# Editing a nanobody against a Ruminococcus DUF3850 protein

Target, a DUF3850 domain-containing protein from Ruminococcus (possibly one domain of it): MLHDLKIAPEWFETVISGIKTFEVRREDDKVFHPNDVLQLREFDGKKYTGRQCIADVRFVLRGEYCRDGYCIMSIVVRDRADRALDIKPCPFCPEGKGKLEKTGNLIYVKCDTCGATGTCVAIAENYCANDAAIELWNRRSNK

Starting nanobody, numbered sequentially along the chain: DVQLVESGGGLVQPGGSLRLSCAASESDLSLYTVAWYRQGPGEQRELVAVIFRDGEAVYADSVKGRFTISRDNAKNMVYLLMSNLRPEDTAVYYCNRNSGGPWGQGTQVTVSS

Co-folded model of the target and the binder:
Amino acid sequence: MLHDLKIAPEWFETVISGIKTFEVRREDDKVFHPNDVLQLREFDGKKYTGRQCIADVRFVLRGEYCRDGYCIMSIVVRDRADRALDIKPCPFCPEGKGKLEKTGNLIYVKCDTCGATGTCVAIAENYCANDAAIELWNRRSNK
Amino acid sequence: DVQLVESGGGLVQPGGSLRLSCAASESDLSLYTVAWYRQGPGEQRELVAVIFRDGEAVYADSVKGRFTISRDNAKNMVYLLMSNLRPEDTAVYYCNRNSGGPWGQGTQVTVSS
Repeated sequence: MLHDLKIAPEWFETVISGIKTFEVRREDDKVFHPNDVLQLREFDGKKYTGRQCIADVRFVLRGEYCRDGYCIMSIVVRDRADRALDIKPCPFCPEGKGKLEKTGNLIYVKCDTCGATGTCVAIAENYCANDAAIELWNRRSNK
Repeated sequence: DVQLVESGGGLVQPGGSLRLSCAASESDLSLYTVAWYRQGPGEQRELVAVIFRDGEAVYADSVKGRFTISRDNAKNMVYLLMSNLRPEDTAVYYCNRNSGGPWGQGTQVTVSS
């Protein structure tokens, strides 16, 4: 089940950083289950900011440890929004441009001219493989 | 961000079907989770369906069992097959790389007798 939920900016930051791995929600007209998917849309109290992320619900805690009508969900961010990182120039050729590529479950940057590749990264939960591949490529560039 | 192009909308009777298409020319969609959204008259844009990079699909409760999101990485396309359409499905439909914008023009779906 896909749920669309608002989240305050300070909590959004902690979720996308991987520090906050849980959500506390009231279950009035919505009921949450393991394997449900949450879209968390950042809302500053007046408007949606345009940022959002998707998380999987792993576990749902209910009962005496929760305020009446509330549950605590264990969550894992599945597909973090990428940060639109710039891909630095190829370190081996002056005209080559690095581009993201995907082969199976692996993501990497590849130079469109000389074929040099950065470190391959696997798609994983609580991880943005696109950003990680770019960051690893950018570490190899001195420009 | 790269803007995606939606197509396949139209006028259909209740109970009918349509297939929407989401195309990209400069971006490899296989790198991204792609989502379909819709916005009815005077309403906020709502998330309808998500297809992950591995092909797993998840649906909003209002469309589950009626809509199917799919991807064809060889053609660099994402689709939304809408079946058993209802008047409340009337909206402009948008696809996006799970980011909340920038948005394309969308494709209008109108369900009316």

All structures and binding effects here come from computation rather than measurement.

Round 1. F52L and Y59N, both in CDR2, make predicted binding stronger. L52 packs on target I54 and R78 as the phenylalanine did, and N59 keeps the backbone hydrogen bond with target L2, so the local contacts don't explain the gain. The nanobody does shift, forming salt bridges from R53 to target D131 and from D54 to target R78, which may be the benefit. The pair becomes the baseline.

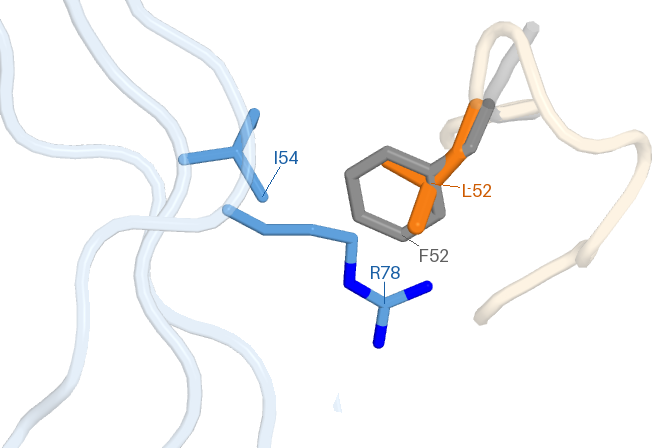
F52L beside target I54 and R78, with the old binder laid onto the new pose, the old side chain gray, the new one orange and target residues blue. Dashes in these pictures mark polar contacts in a single prediction; a bond that most other predictions lack is treated as absent in the text.

Round 2. With D54N in CDR2 and N98P in CDR3, the design is far inferior by the score and is dropped. No reliable pose emerges. D54 had paired with target R78, and N98 had made a backbone hydrogen bond to target Q52. Removing the charge or constraining the backbone with proline could each be responsible.

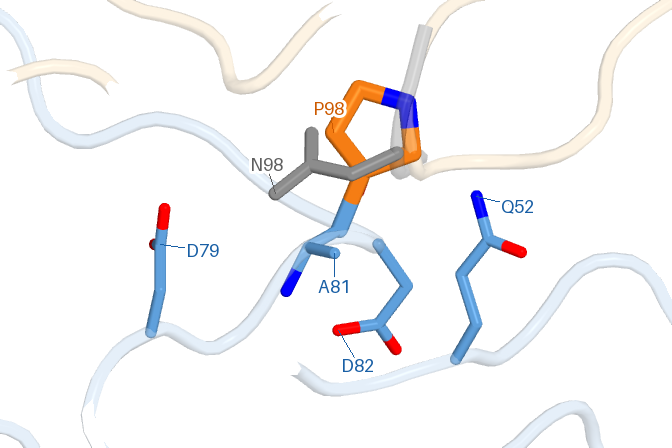
N98P with target Q52, D79, A81 and D82.

Round 3. T33F, in CDR1, gives stronger predicted binding and joins the baseline. The threonine offered a hydrogen bond to target D79, whereas the phenylalanine lies across target Q52, C53, I54, D79, R80 and A81. Binder V50 also gains packing on target I54. Covering this stretch of strand with a broad hydrophobic ring seems worth more than the polar contact it replaces.

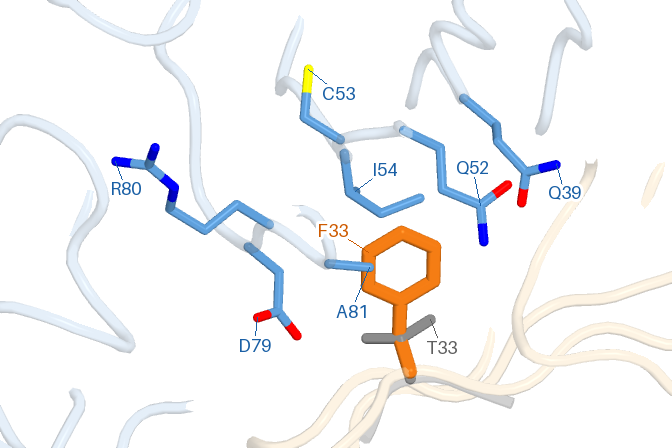
T33F among target Q39, Q52, C53, I54, D79, R80 and A81.

Round 4. R53S in CDR2 and S99I in CDR3 leave predicted binding much weaker, so neither is kept. Serine still hydrogen-bonds to target D79 but cannot replace the arginine's salt bridges to that residue and target D131. I99 loses the packing on target R41 and only grazes target G50. The pose moves, plausibly because an electrostatic anchor has gone.

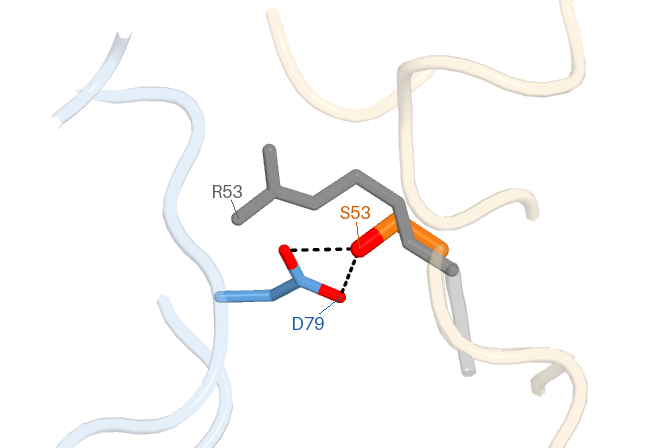
R53S and target D79, with the old binder overlaid on the new pose.

Round 5. The combination of R53K and S99P is inferior by the score, and the baseline stands. Lysine retains the salt bridge to target D79 and hydrogen-bonds to the backbone of target R80, but misses target D131. P99 still packs on target R41 and adds target Q52. The missing salt bridge is a reasonable suspect, though proline may carry its own cost.

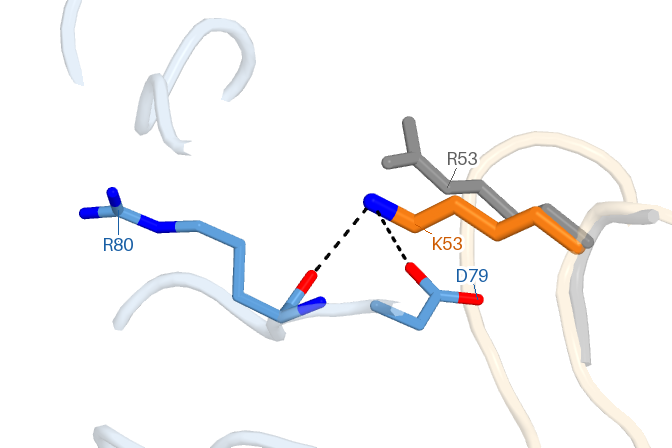
R53K near target D79 and R80, with the old binder superimposed.

Round 6. Predicted binding is far weaker with F33N in CDR1 and N98H in CDR3, and both are discarded. N33 recovers a hydrogen bond to target D79 at the expense of all the ring's packing. H98 leaves target G50 and scarcely meets target Q52. As the pose shifts, binder R53 loses target D131. This fits round 3, where a small polar residue also served position 33 less well.

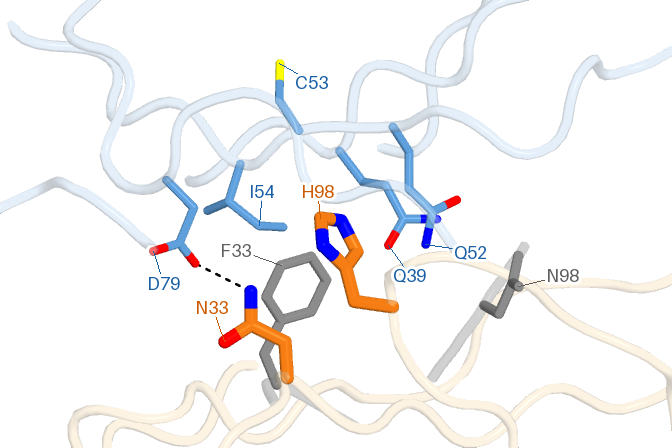
F33N and N98H with target Q39, Q52, C53, I54 and D79, the old binder laid onto the new pose.

Round 7. L31P in CDR1 and L52P in CDR2 produce a design far inferior by the score, which is set aside. L31 had only brushed target L85 and D86, while L52 rested on target I54 and R78. The new pose is too uncertain to interpret, although prolines could well distort both loops.

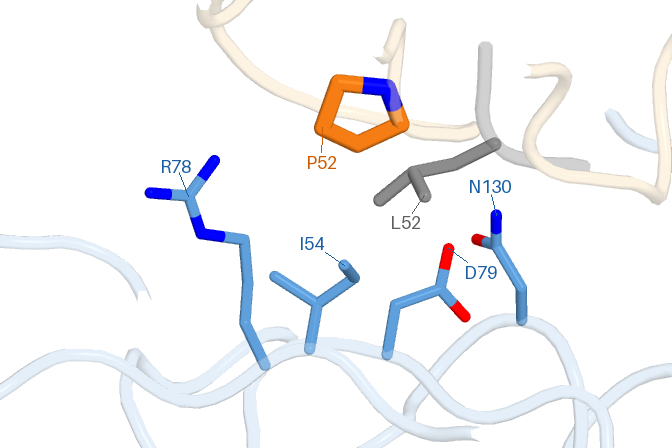
L52P with target I54, R78, D79 and N130.

Round 8. The neighboring CDR2 edits L52M and R53Y make predicted binding much weaker and are not retained. Methionine reproduces the leucine's packing on target I54 and R78. Tyrosine rests on target A81, giving up the salt bridges to target D79 and D131, and the nanobody moves. An uncharged ring at this acidic site looks the likelier problem.

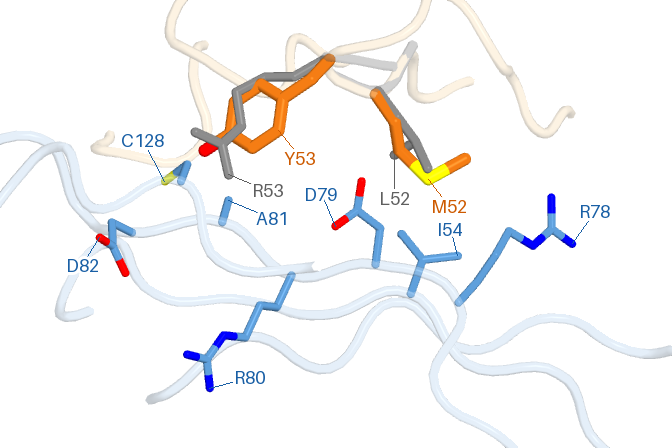
L52M and R53Y with target I54, R78, D79, R80, A81, D82 and C128, the old binder overlaid.

Round 9. For R97L and S99N, both in CDR3, predicted binding is weaker, leaving the baseline unchanged. R97 had a backbone hydrogen bond to target Q52, but leucine makes no lasting contact. N99 exchanges packing on target R41 for glancing contacts with target G50, Q52 and A81. Binder G100 gains a backbone hydrogen bond with target G50, apparently too little to compensate.

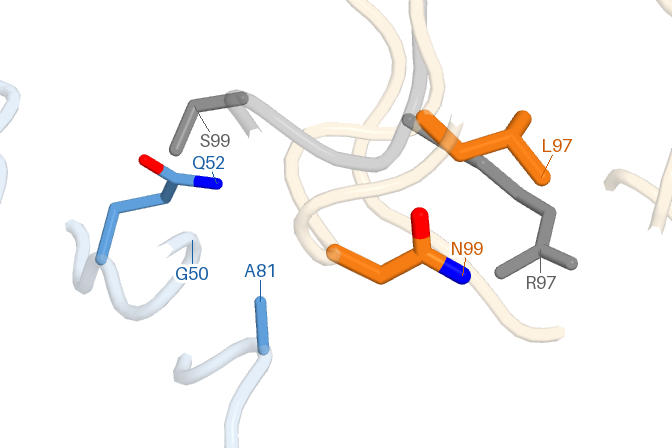
R97L and S99N near target G50, Q52 and A81, with the old binder superimposed.

Round 10. R53L together with S99G is far inferior by the score and goes no further. In a shifted pose, leucine packs on target D79 and I123 and makes backbone hydrogen bonds to target D79 and K102, but has no charge to offer the aspartates. G99 hardly engages target R41 or Q52. Hydrophobic contact seems a poor substitute for the arginine's salt bridges.

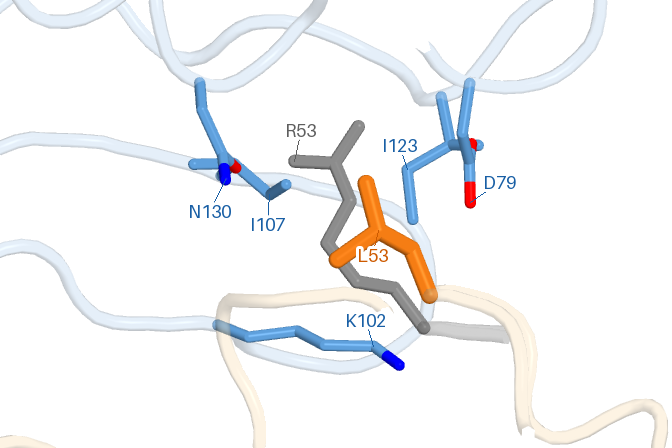
R53L with target D79, K102, I107, I123 and N130, the old binder laid onto the new pose.

Round 11. F33L and S99G yield weaker predicted binding, and the baseline holds. Leucine covers only target I54 and A81 out of the ring's footprint, and binder V50 loses its packing on target I54. G99 swaps packing on target R41 for a backbone hydrogen bond to it. With that second edit as a caveat, position 33 appears to need breadth as well as hydrophobicity.

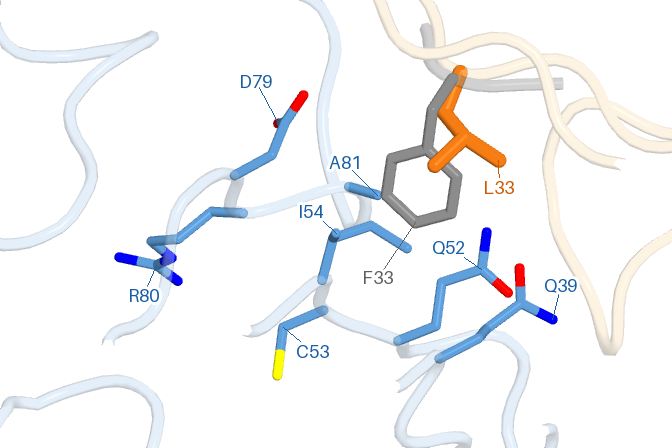
F33L among target Q39, Q52, C53, I54, D79, R80 and A81.

Round 12. D54N in CDR2 with G101K in CDR3 is superior by the score, and both enter the baseline. Position 54 gives up its salt bridge to target R78 and its contacts around target K102 for a backbone hydrogen bond to target Y127. Where glycine had no steady partner, K101 packs on target T49 and G50 and hydrogen-bonds to the former's backbone. CDR1 also settles against the target's loop, with S27 and D28 bonding to target D86 and L31 packing on target L85. Neither edit can be credited alone, but tolerance of N54 here casts suspicion on the proline in round 2.

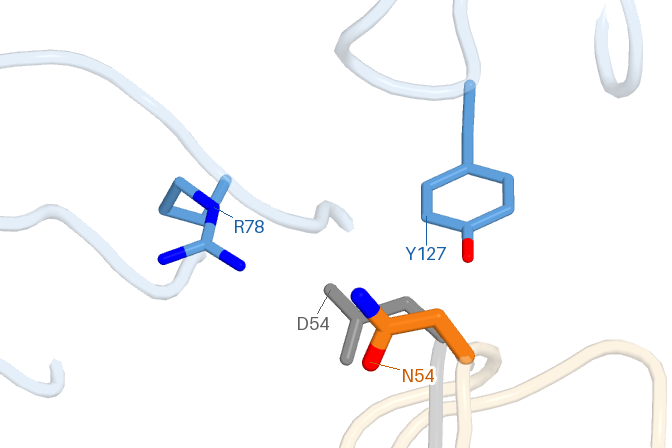
D54N with target R78 and Y127, the old binder overlaid on the new pose.

Round 13. Y32T in CDR1 and S99D in CDR3 make predicted binding far weaker and are rejected. Y32 packed on target L85 and hydrogen-bonded to its backbone, while the shorter threonine just skims target A81. D99 loses the serine's packing on target Y48 and hydrogen bond to target Q52. Both loops seem to lose their fit, despite a new salt bridge from binder K101 to target D86.

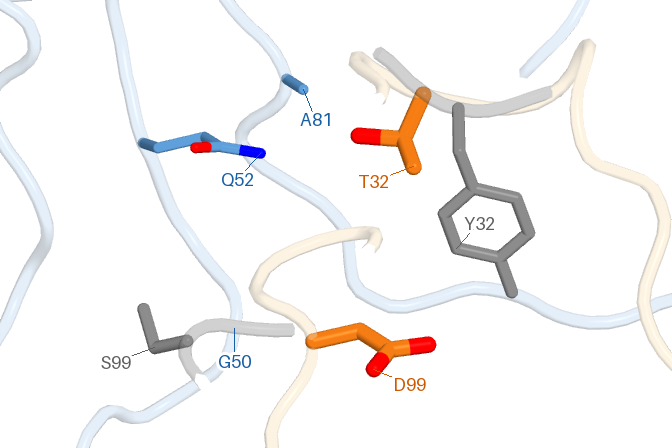
Y32T and S99D near target G50, Q52 and A81, with the old binder superimposed.

Round 14. With L52V and R53K in CDR2, predicted binding is much weaker, so the baseline remains. Valine keeps the packing on target I54 and D79. Lysine holds target D79 but loses target D131 and Y127. The pose shifts and CDR1 lets go of its bonds to target D86. The contacts implicate the lysine more than the valine.

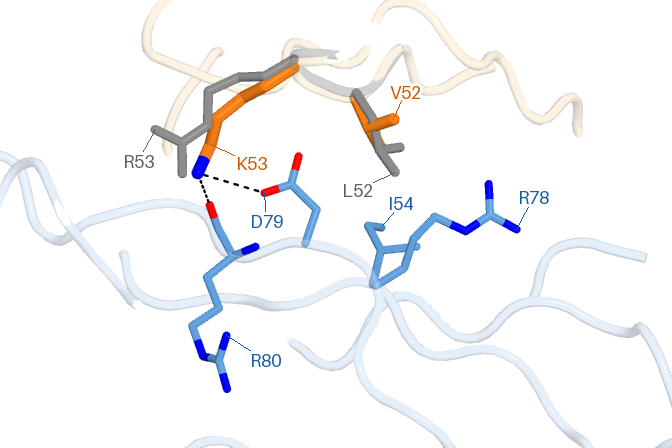
L52V and R53K with target I54, R78, D79 and R80, the old binder overlaid.

Round 15. L31P on its own is far inferior by the score and is dropped. The leucine sat against a hydrophobic patch of target L85, I87 and I134, whereas proline makes only faint contact with target A81. The pose moves, and binder S27, D28 and Y32 lose their hydrogen bonds to the target's loop. Lost packing and a constrained backbone probably both contribute.

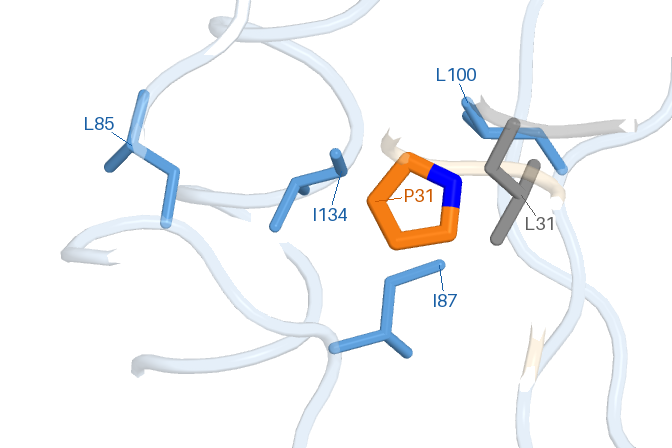
L31P with target L85, I87, L100 and I134, the old binder laid onto the new pose.

Round 16. D28G, in CDR1, results in weaker predicted binding and is not carried forward. The backbone hydrogen bond to target D86 disappears, as does the bond from binder S27, and binder L31 moves toward target L100, K102 and I107. Glycine could in principle make the same backbone bond, so the aspartate may help by holding the loop in shape.

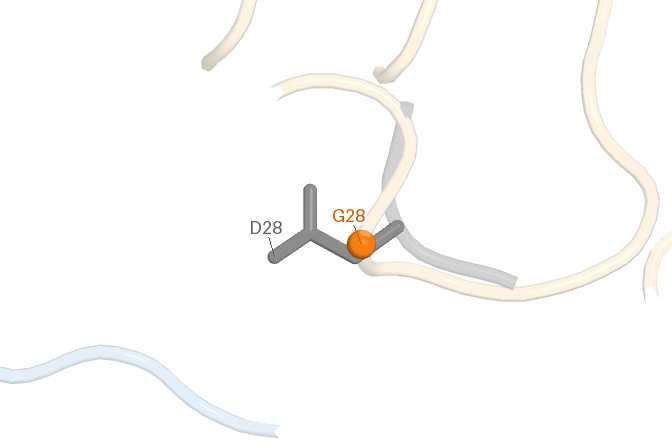
D28G with the old binder overlaid and no target residue close enough to draw.

Round 17. R53K alone makes predicted binding far weaker, and the baseline is retained. Lysine preserves the contacts with target D79 and R80 but again loses the salt bridge to target D131 and the packing on target Y127. Binder S27, D28 and L31 also lose their hold on target L85 and D86. Positive charge alone appears insufficient, since arginine's longer, forked side chain can engage both aspartates together.

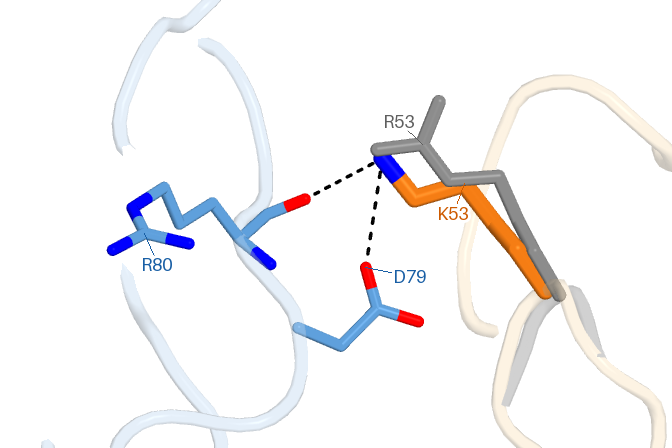
R53K beside target D79 and R80, with the old binder superimposed.

The best design comes from round 12 and carries T33F, F52L, D54N, Y59N and G101K. Its modelled interface is confident, and its predicted binding is far stronger than that of the starting nanobody.

Final sequence: DVQLVESGGGLVQPGGSLRLSCAASESDLSLYFVAWYRQGPGEQRELVAVILRNGEAVNADSVKGRFTISRDNAKNMVYLLMSNLRPEDTAVYYCNRNSGKPWGQGTQVTVSS

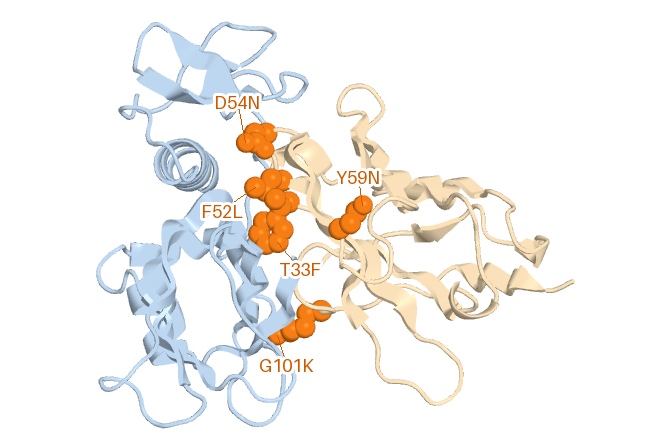
The final complex, with the target pale blue, the binder pale orange and side chains that differ from the start as orange spheres.

The predictions most clearly favor arginine at binder position 53, spanning target D79 and D131, and a broad aromatic ring at 33, covering the target's strands around I54 and A81. They also favor a CDR1 seated on the target's L85–I87 loop, with leucine at 31 for hydrophobic packing, aspartate at 28 and, less certainly, tyrosine at 32. Leucine at 52 fits against target I54, while in CDR3 a small polar S99 and a long K101 meet the target's Y48–Q52 stretch, though these were only tested in paired edits. Binder L47, V50 and V58 supply further packing around target L2 but were never varied.

The predictions disfavor any of the tested replacements for binder R53, even lysine, along with smaller side chains at 33, glycine at 28 and proline at 31. Every design with a new loop proline fared worse. Extra contacts also deserve caution, since binder L31 repeatedly gains packing on target L100 in designs with weaker predicted binding.